Interviewer: An aspartate on one of the target's helices meets the backbone of an antibody loop. The target is a TipAS antibiotic-recognition domain-containing protein from Gammaproteobacteria, with this sequence: MNDHSSFYFQSYEQWRHAITVRCNITLTSEYARTRIAALNDASDTHTKEFAAKYGEAYLNQVIDWFSRAEQEA

The starting binder is an antibody Fv: VH: QVQLQHSGGGLEQPGGSLRISCAASGFTISEYPMSWVRQAPGKGLQWVSTISGYAGLTHYADSVRGRFTVSRDTSKNMVYLQMNSLRVEDTALYYCVKGFFGDQFWGQGTLVTVSS VL: DIQMTQSPATLSVSPGETVTLSCRASQSVRDSVAWYRHKAGQAPMILVSGASSRASGAPARFSGSGYGTEFTLTITSLQSEDFAVYYCLQYYTYPLTFGQGTKVEVK

In silico complex, binder last:
Amino acid sequence: MNDHSSFYFQSYEQWRHAITVRCNITLTSEYARTRIAALNDASDTHTKEFAAKYGEAYLNQVIDWFSRAEQEA
Amino acid sequence: QVQLQHSGGGLEQPGGSLRISCAASGFTISEYPMSWVRQAPGKGLQWVSTISGYAGLTHYADSVRGRFTVSRDTSKNMVYLQMNSLRVEDTALYYCVKGFFGDQFWGQGTLVTVSS
Amino acid sequence: DIQMTQSPATLSVSPGETVTLSCRASQSVRDSVAWYRHKAGQAPMILVSGASSRASGAPARFSGSGYGTEFTLTITSLQSEDFAVYYCLQYYTYPLTFGQGTKVEVK
């Protein structure tokens, strides 16, 4: 049974739109930096859950999107 | 127009070193993960290494870890694979790959031959 | 490391047929699976990612399915350019690993 329809963002633009518009989050440098630190923390519970659900490669992709947002803020 | 231009392939002896390169045009390499995938003669595809986009995180296949280094020069829009302590089993066609799994662009590859 | 095992090793078929290729992971990779077509003399082409999402530029006759450890690629109405080797790839955890390939050849 394939009832898991994982939604993986396909681009930075799609991801950024979801964060800023759907979640109503302002992507400041400080916010991005905080998320990058948490996503790089192997002991962070939410990061562990994210990696278990979506895998390591996608976790790294999300870290890259926050890194771009930090630089462009 | 996205393009990936390979260079630096050739013949080396076991234990030698070689750097292969991938010149990108039509996109900025720091915006996408860039990967190396190889195919040895008569074999299937093998993932070798990836460098992530803005974060620059690197990952390696077990068979090359400690011997190969993926890197890039964002000012020249170039990706590199430095291959040290070469072995005969590193003989392969090496592809440079741009992007996420939903939308990828593959170069045509460069041949590396490791032979006594 | 996660081993990806493809079957069959070789499939002999005629143009216009519908074929289904299989890929099994040695442990769950959830839906982090991609499929590739590799014609001799050309670079590989990604067809599917996320187990079932058709990649940009991939022909509509390709569809993927699966979750966990069992995955399939279906090619409807096989065209001349589809006689090639097909690879599955898991990208759930490092190292990323390809299956050994399935060769689809003309009967």

How should I read the comparisons?

Designer: Every structure is a computational prediction, and every outcome is computed at its interface rather than measured. Binder residues carry HC or LC for heavy or light chain, and unlabelled residues are the target's. Numbering runs sequentially along each chain. Each variant is compared with its parent, the best design so far.

Interviewer: Could LC R30G, in CDR-L1, boost affinity for the target?

Designer: No, predicted binding stays level, so the parent stays. LC Arg30 lies against Lys53 and hydrogen-bonds to its backbone, whereas glycine makes no lasting contact. Elsewhere, packing appears at Ser6 and Tyr8, while losses include the salt bridge from HC Glu31 to Arg68. The arginine seems dispensable.

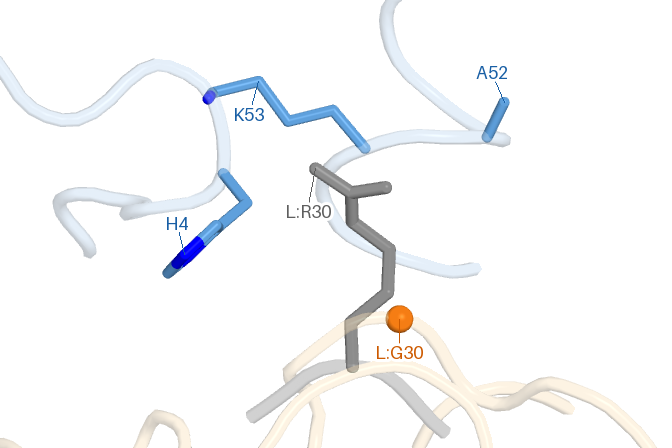
LC R30G near target His4, Ala52 and Lys53, with the old side chain gray, the new one orange and target residues blue. In every panel, a dashed line is a polar contact in that particular model; the text goes by what most predictions agree on, which may be fewer bonds.

Interviewer: A colleague thinks LC S32M, in the same loop, binds more poorly than the parent. Is that true?

Designer: No, modelled binding is comparable, and serine is kept. Its hydrogen bond to Tyr8 gives way to methionine packing against target Tyr8 and Tyr54, apparently an even trade.

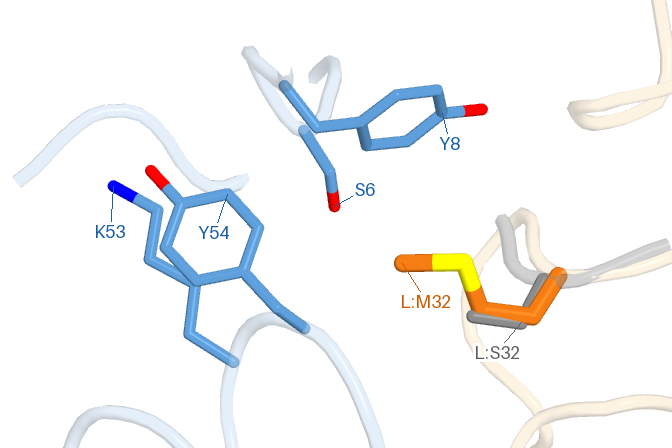
LC S32M with target Ser6, Tyr8, Lys53 and Tyr54.

Interviewer: What's the binding outcome of LC Y92L, in CDR-L3?

Designer: A predicted reduction. LC Tyr92 hydrogen-bonds to the Ala52 backbone and rests across target Ala52, Tyr54 and Gly55. Leucine keeps only the Gly55 contact and the backbone-to-backbone bond with Glu56. This stretch probably suits a long, flat ring with a polar tip, so tyrosine stays.

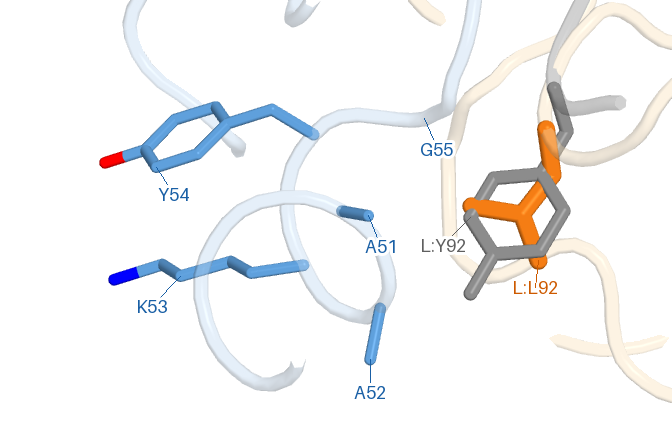
LC Y92L beside the target stretch from Ala51 to Gly55.

Interviewer: Does LC Y94F, further along that loop, leave binding unchanged?

Designer: Yes, it is essentially unchanged in the prediction, and the parent stands. Removing the hydroxyl costs the hydrogen bond to Asn60, but the ring still sits against Glu56 and Ala57, and the backbone still bonds to Glu56. The hydroxyl appears to add little.

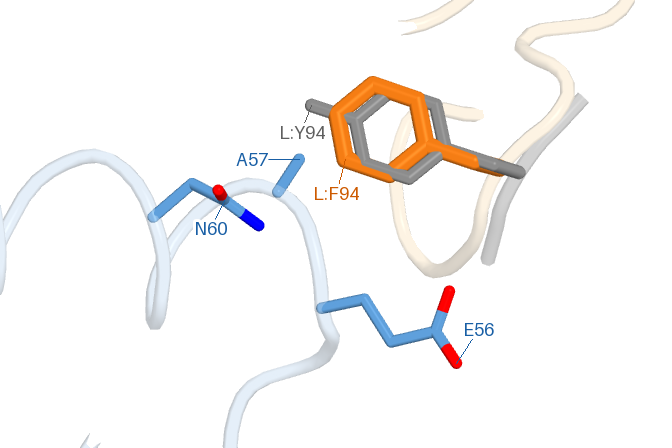
LC Y94F with target Glu56, Ala57 and Asn60.

Interviewer: Could LC Y94D boost binding?

Designer: No, it is expected to reduce binding. This variant cannot be placed reliably on the target, so there are no new contacts to interpret. Aspartate removes the ring and would put a negative charge near Glu56, and either could plausibly hurt.

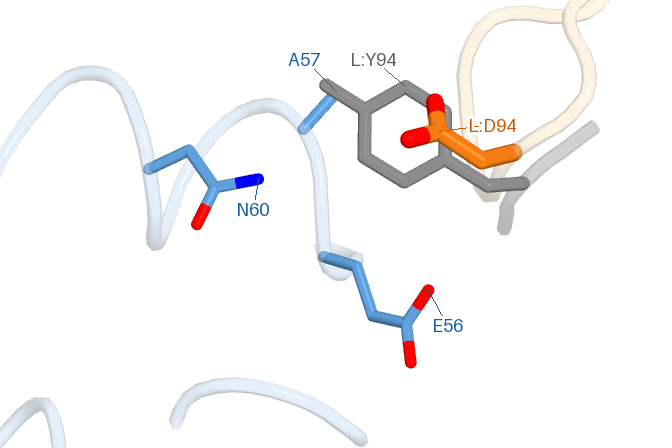
LC Y94D with target Glu56, Ala57 and Asn60.

Interviewer: My colleague suspects that LC Y94S binds more poorly than the parent. What's your opinion?

Designer: The prediction agrees with your colleague. Serine only grazes Glu56, losing the tyrosine's packing and hydrogen bonds, and HC Glu31 lets go of Arg68. Since neutral serine also falls short while phenylalanine holds level, I infer that the ring is what matters. LC Tyr94 stays.

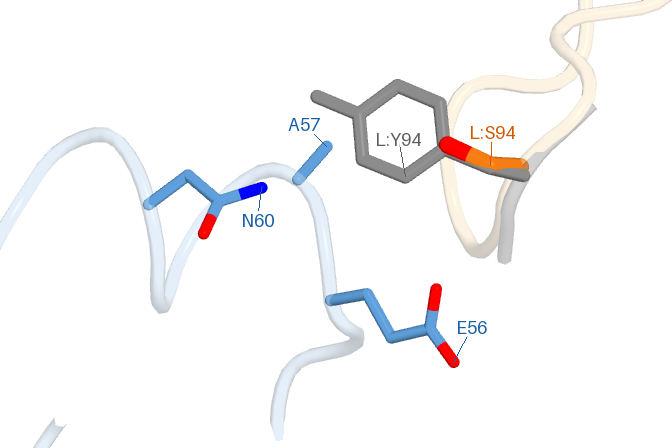
LC Y94S with target Glu56, Ala57 and Asn60.

Interviewer: What's the outcome of HC Y54W, in CDR-H2?

Designer: An improvement in predicted binding, and this variant becomes the parent. HC Tyr54 lies along Ser67, Arg68 and Gln71 on a target helix. Tryptophan keeps those contacts, reaches Glu72 and hydrogen-bonds to Gln71, while its backbone bonds to Asp64, the aspartate you mentioned. HC Ser52 also settles against Asp64, though HC Glu31 loses Arg68. The larger ring probably helps by covering more of the helix.

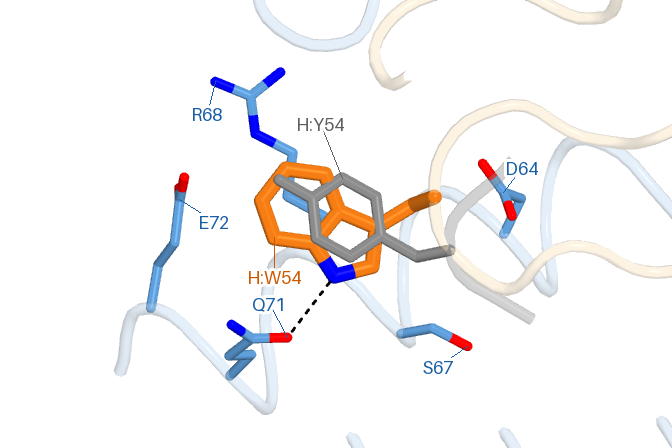
HC Y54W with target Asp64, Ser67, Arg68, Gln71 and Glu72.

Interviewer: Does HC S52R, in the same loop, leave binding unchanged?

Designer: No, computed binding goes down sharply, so serine is retained. HC Ser52 sits against Asp64 and hydrogen-bonds to it. Arginine offers a complementary charge, but the variant has no dependable bound arrangement. My inference is that the side chain is too large for so close an approach.

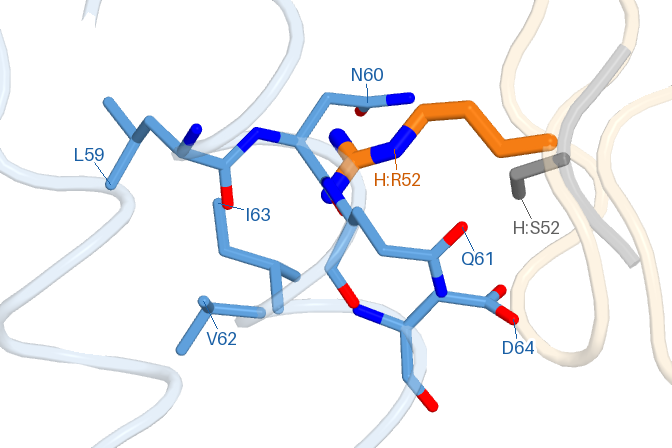
HC S52R laid onto the earlier design's pose, with target residues Leu59 to Asp64.

Interviewer: Could HC G56K, also in CDR-H2, strengthen binding?

Designer: No, it is predicted to weaken binding, and glycine stays. Either residue only brushes Asp64, so the direct contacts don't explain the result. Elsewhere, some packing is gained, but HC Trp54 loses its bond to Gln71, HC Phe100 leaves Tyr58, and LC Arg30 loses a bond to the Ala52 backbone. The loop may need glycine's flexibility.

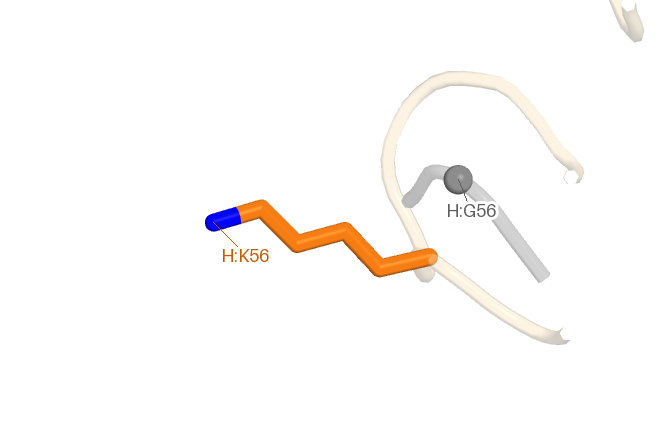
HC G56K, with no target residue close enough to be drawn.

Interviewer: Is my colleague right that LC R30E, a charge reversal in CDR-L1, weakens binding?

Designer: No, predicted binding is comparable, and the parent stays. Here LC Arg30 touches Ala52 and Lys53 and bonds to the Ala52 backbone. Glutamate keeps just the Lys53 packing, with no salt bridge. With arginine, glycine and glutamate all faring alike, this position seems permissive.

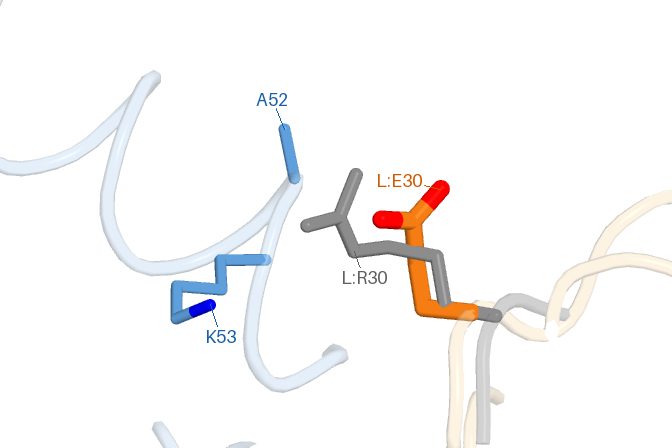
LC R30E with target Ala52 and Lys53.

Interviewer: What does HC W54D, back in CDR-H2, do to binding?

Designer: It brings a predicted reduction. Aspartate still touches Ser67 and Arg68 but gives up Gln71, Glu72 and the backbone bond to Asp64. The salt bridge from HC Glu31 to Arg68 returns without making up the difference. Broad coverage seems to suit this helix better than a small acid near Arg68, so tryptophan stays.

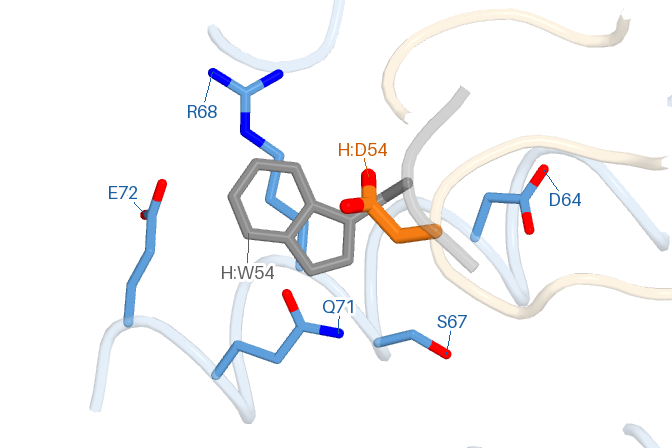
HC W54D with target Asp64, Ser67, Arg68, Gln71 and Glu72.

Interviewer: Does the neighbouring substitution, HC A55Q, leave binding unchanged?

Designer: No, modelled binding goes up, making this the new parent. HC Ala55 offers only a backbone hydrogen bond to Asp64. Glutamine preserves it, lies against Asp64 and Ser67, and hydrogen-bonds to Ser67. A longer, neutral polar side chain probably fills space that alanine cannot reach. Shifts in CDR-H3 may also matter, as HC Phe101 gains Ala57, Tyr58 and Gln61 while HC Phe100 loses Tyr58.

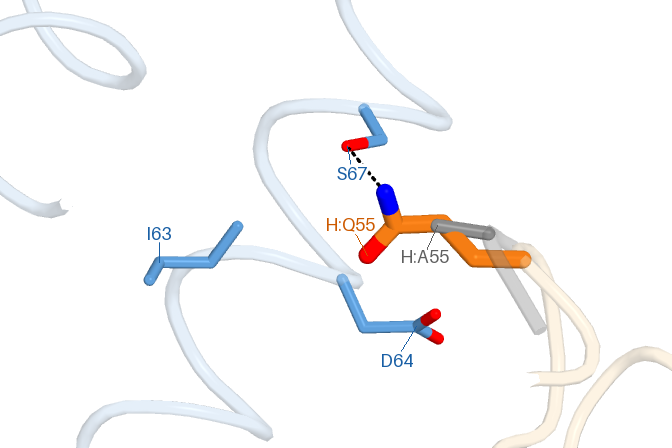
HC A55Q with target Ile63, Asp64 and Ser67.

Interviewer: Could HC P33A, in CDR-H1, raise affinity?

Designer: No, affinity is expected to stay level, and proline is kept. Both residues merely skim Gln61, so there seems little to gain or lose in this exchange.

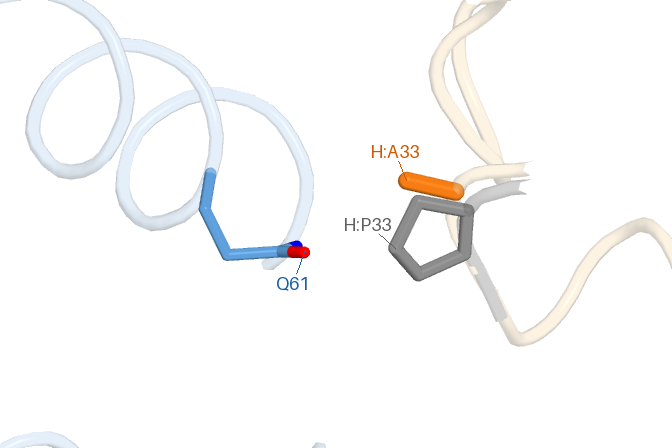
HC P33A with target Gln61.

Interviewer: My colleague expects HC G53F, in CDR-H2, to bind more poorly than the parent. Do you agree?

Designer: Yes, it is predicted to bind far more poorly. HC Gly53 makes only glancing contact with Asp64 in the parent, yet with phenylalanine no trustworthy placement emerges. A bulky ring may crowd the helix or distort the turn that faces Asp64. Glycine stays.

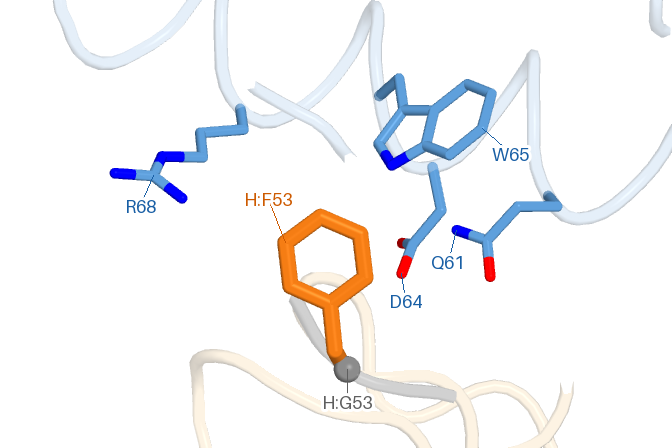
HC G53F with target Gln61, Asp64, Trp65 and Arg68.

Interviewer: What's the binding outcome of HC F101L, in CDR-H3?

Designer: A predicted improvement, and it is carried forward. HC Phe101 contacts Tyr8, Ala57, Tyr58 and Gln61, while leucine keeps only the tyrosines. However, HC Phe100 now meets Tyr58 and Gln61, LC Asp31 rests against Tyr8, and HC Glu31 no longer sits near the like-charged Glu13. The smaller hydrophobic side chain may let its neighbours fit better, even though HC Gln55 loses its hydrogen bond to Ser67 and LC Arg30 leaves Lys53.

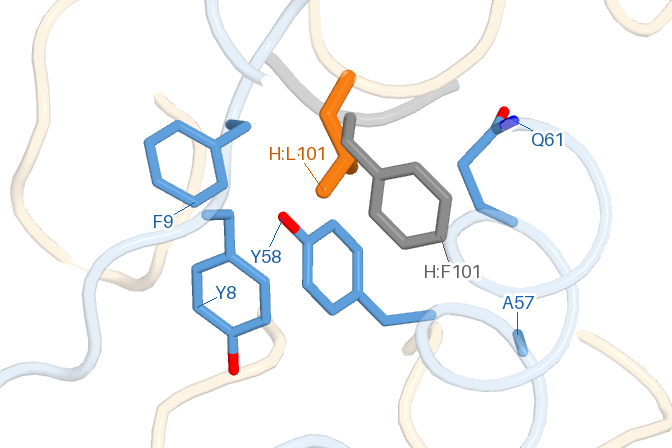
HC F101L with target Tyr8, Phe9, Ala57, Tyr58 and Gln61.

Interviewer: Does HC S52R leave binding unchanged in this parent?

Designer: No, predicted binding drops steeply again, and serine stays. This time arginine replaces serine's hydrogen bond with a salt bridge to Asp64 and also bonds to Asn60. But HC Trp54 and HC Gln55 lose their backbone bonds to Asp64, HC Gln55 comes off Ser67, and HC Glu31 ends up near the like-charged Glu72. Arginine seems to pry the loop away, costing more than its salt bridge returns.

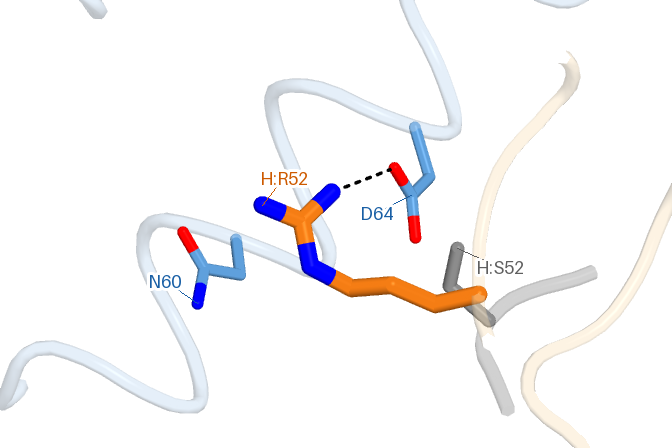
HC S52R with target Asn60 and Asp64.

Interviewer: Which design comes out best overall?

Designer: The one combining HC Y54W, HC A55Q and HC F101L. It is predicted to bind far better than the start, with a confidently modelled interface. Its sequence is: VH: QVQLQHSGGGLEQPGGSLRISCAASGFTISEYPMSWVRQAPGKGLQWVSTISGWQGLTHYADSVRGRFTVSRDTSKNMVYLQMNSLRVEDTALYYCVKGFLGDQFWGQGTLVTVSS VL: DIQMTQSPATLSVSPGETVTLSCRASQSVRDSVAWYRHKAGQAPMILVSGASSRASGAPARFSGSGYGTEFTLTITSLQSEDFAVYYCLQYYTYPLTFGQGTKVEVK

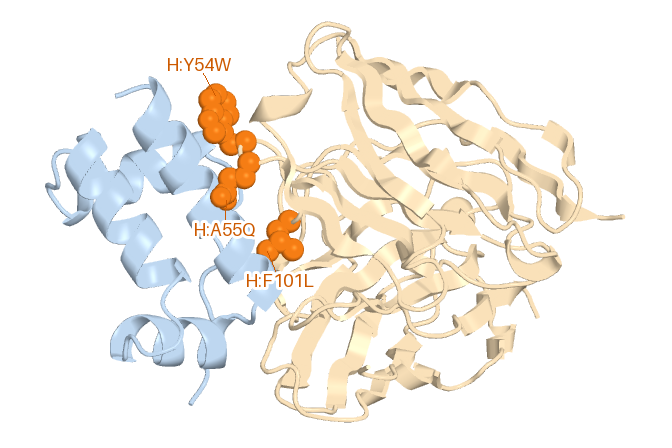
The final complex, with the target pale blue, the binder pale orange and the side chains changed by HC Y54W, HC A55Q and HC F101L as orange spheres.

Interviewer: So what does this target want from a binder?

Designer: The predictions favor a CDR-H2 loop fitted closely around Asp64, held by HC Ser52 and the backbones of HC Gly53, HC Trp54 and HC Gln55. They favor a large aromatic at HC 54 along the helix, and a longer neutral side chain at HC 55 reaching Ser67. In CDR-H3, they prefer leucine at HC 101 against Tyr8 and Tyr58, beside HC Phe100.

On the light chain, they favor tyrosine at LC 92 and an aromatic ring at LC 94, together covering the stretch from Ala52 to Ala57. LC Asp31 bonds to Ser6 and Tyr8, though no variant tests it. LC 30, LC 32 and HC 33 tolerate the substitutions tried.

They argue against bulk at HC 52 or HC 53, lysine at HC 56, and removing the rings at HC 54, LC 92 or LC 94. Around Asp64, preserving the loop's backbone hydrogen bonds appears to be worth more than adding an opposite charge.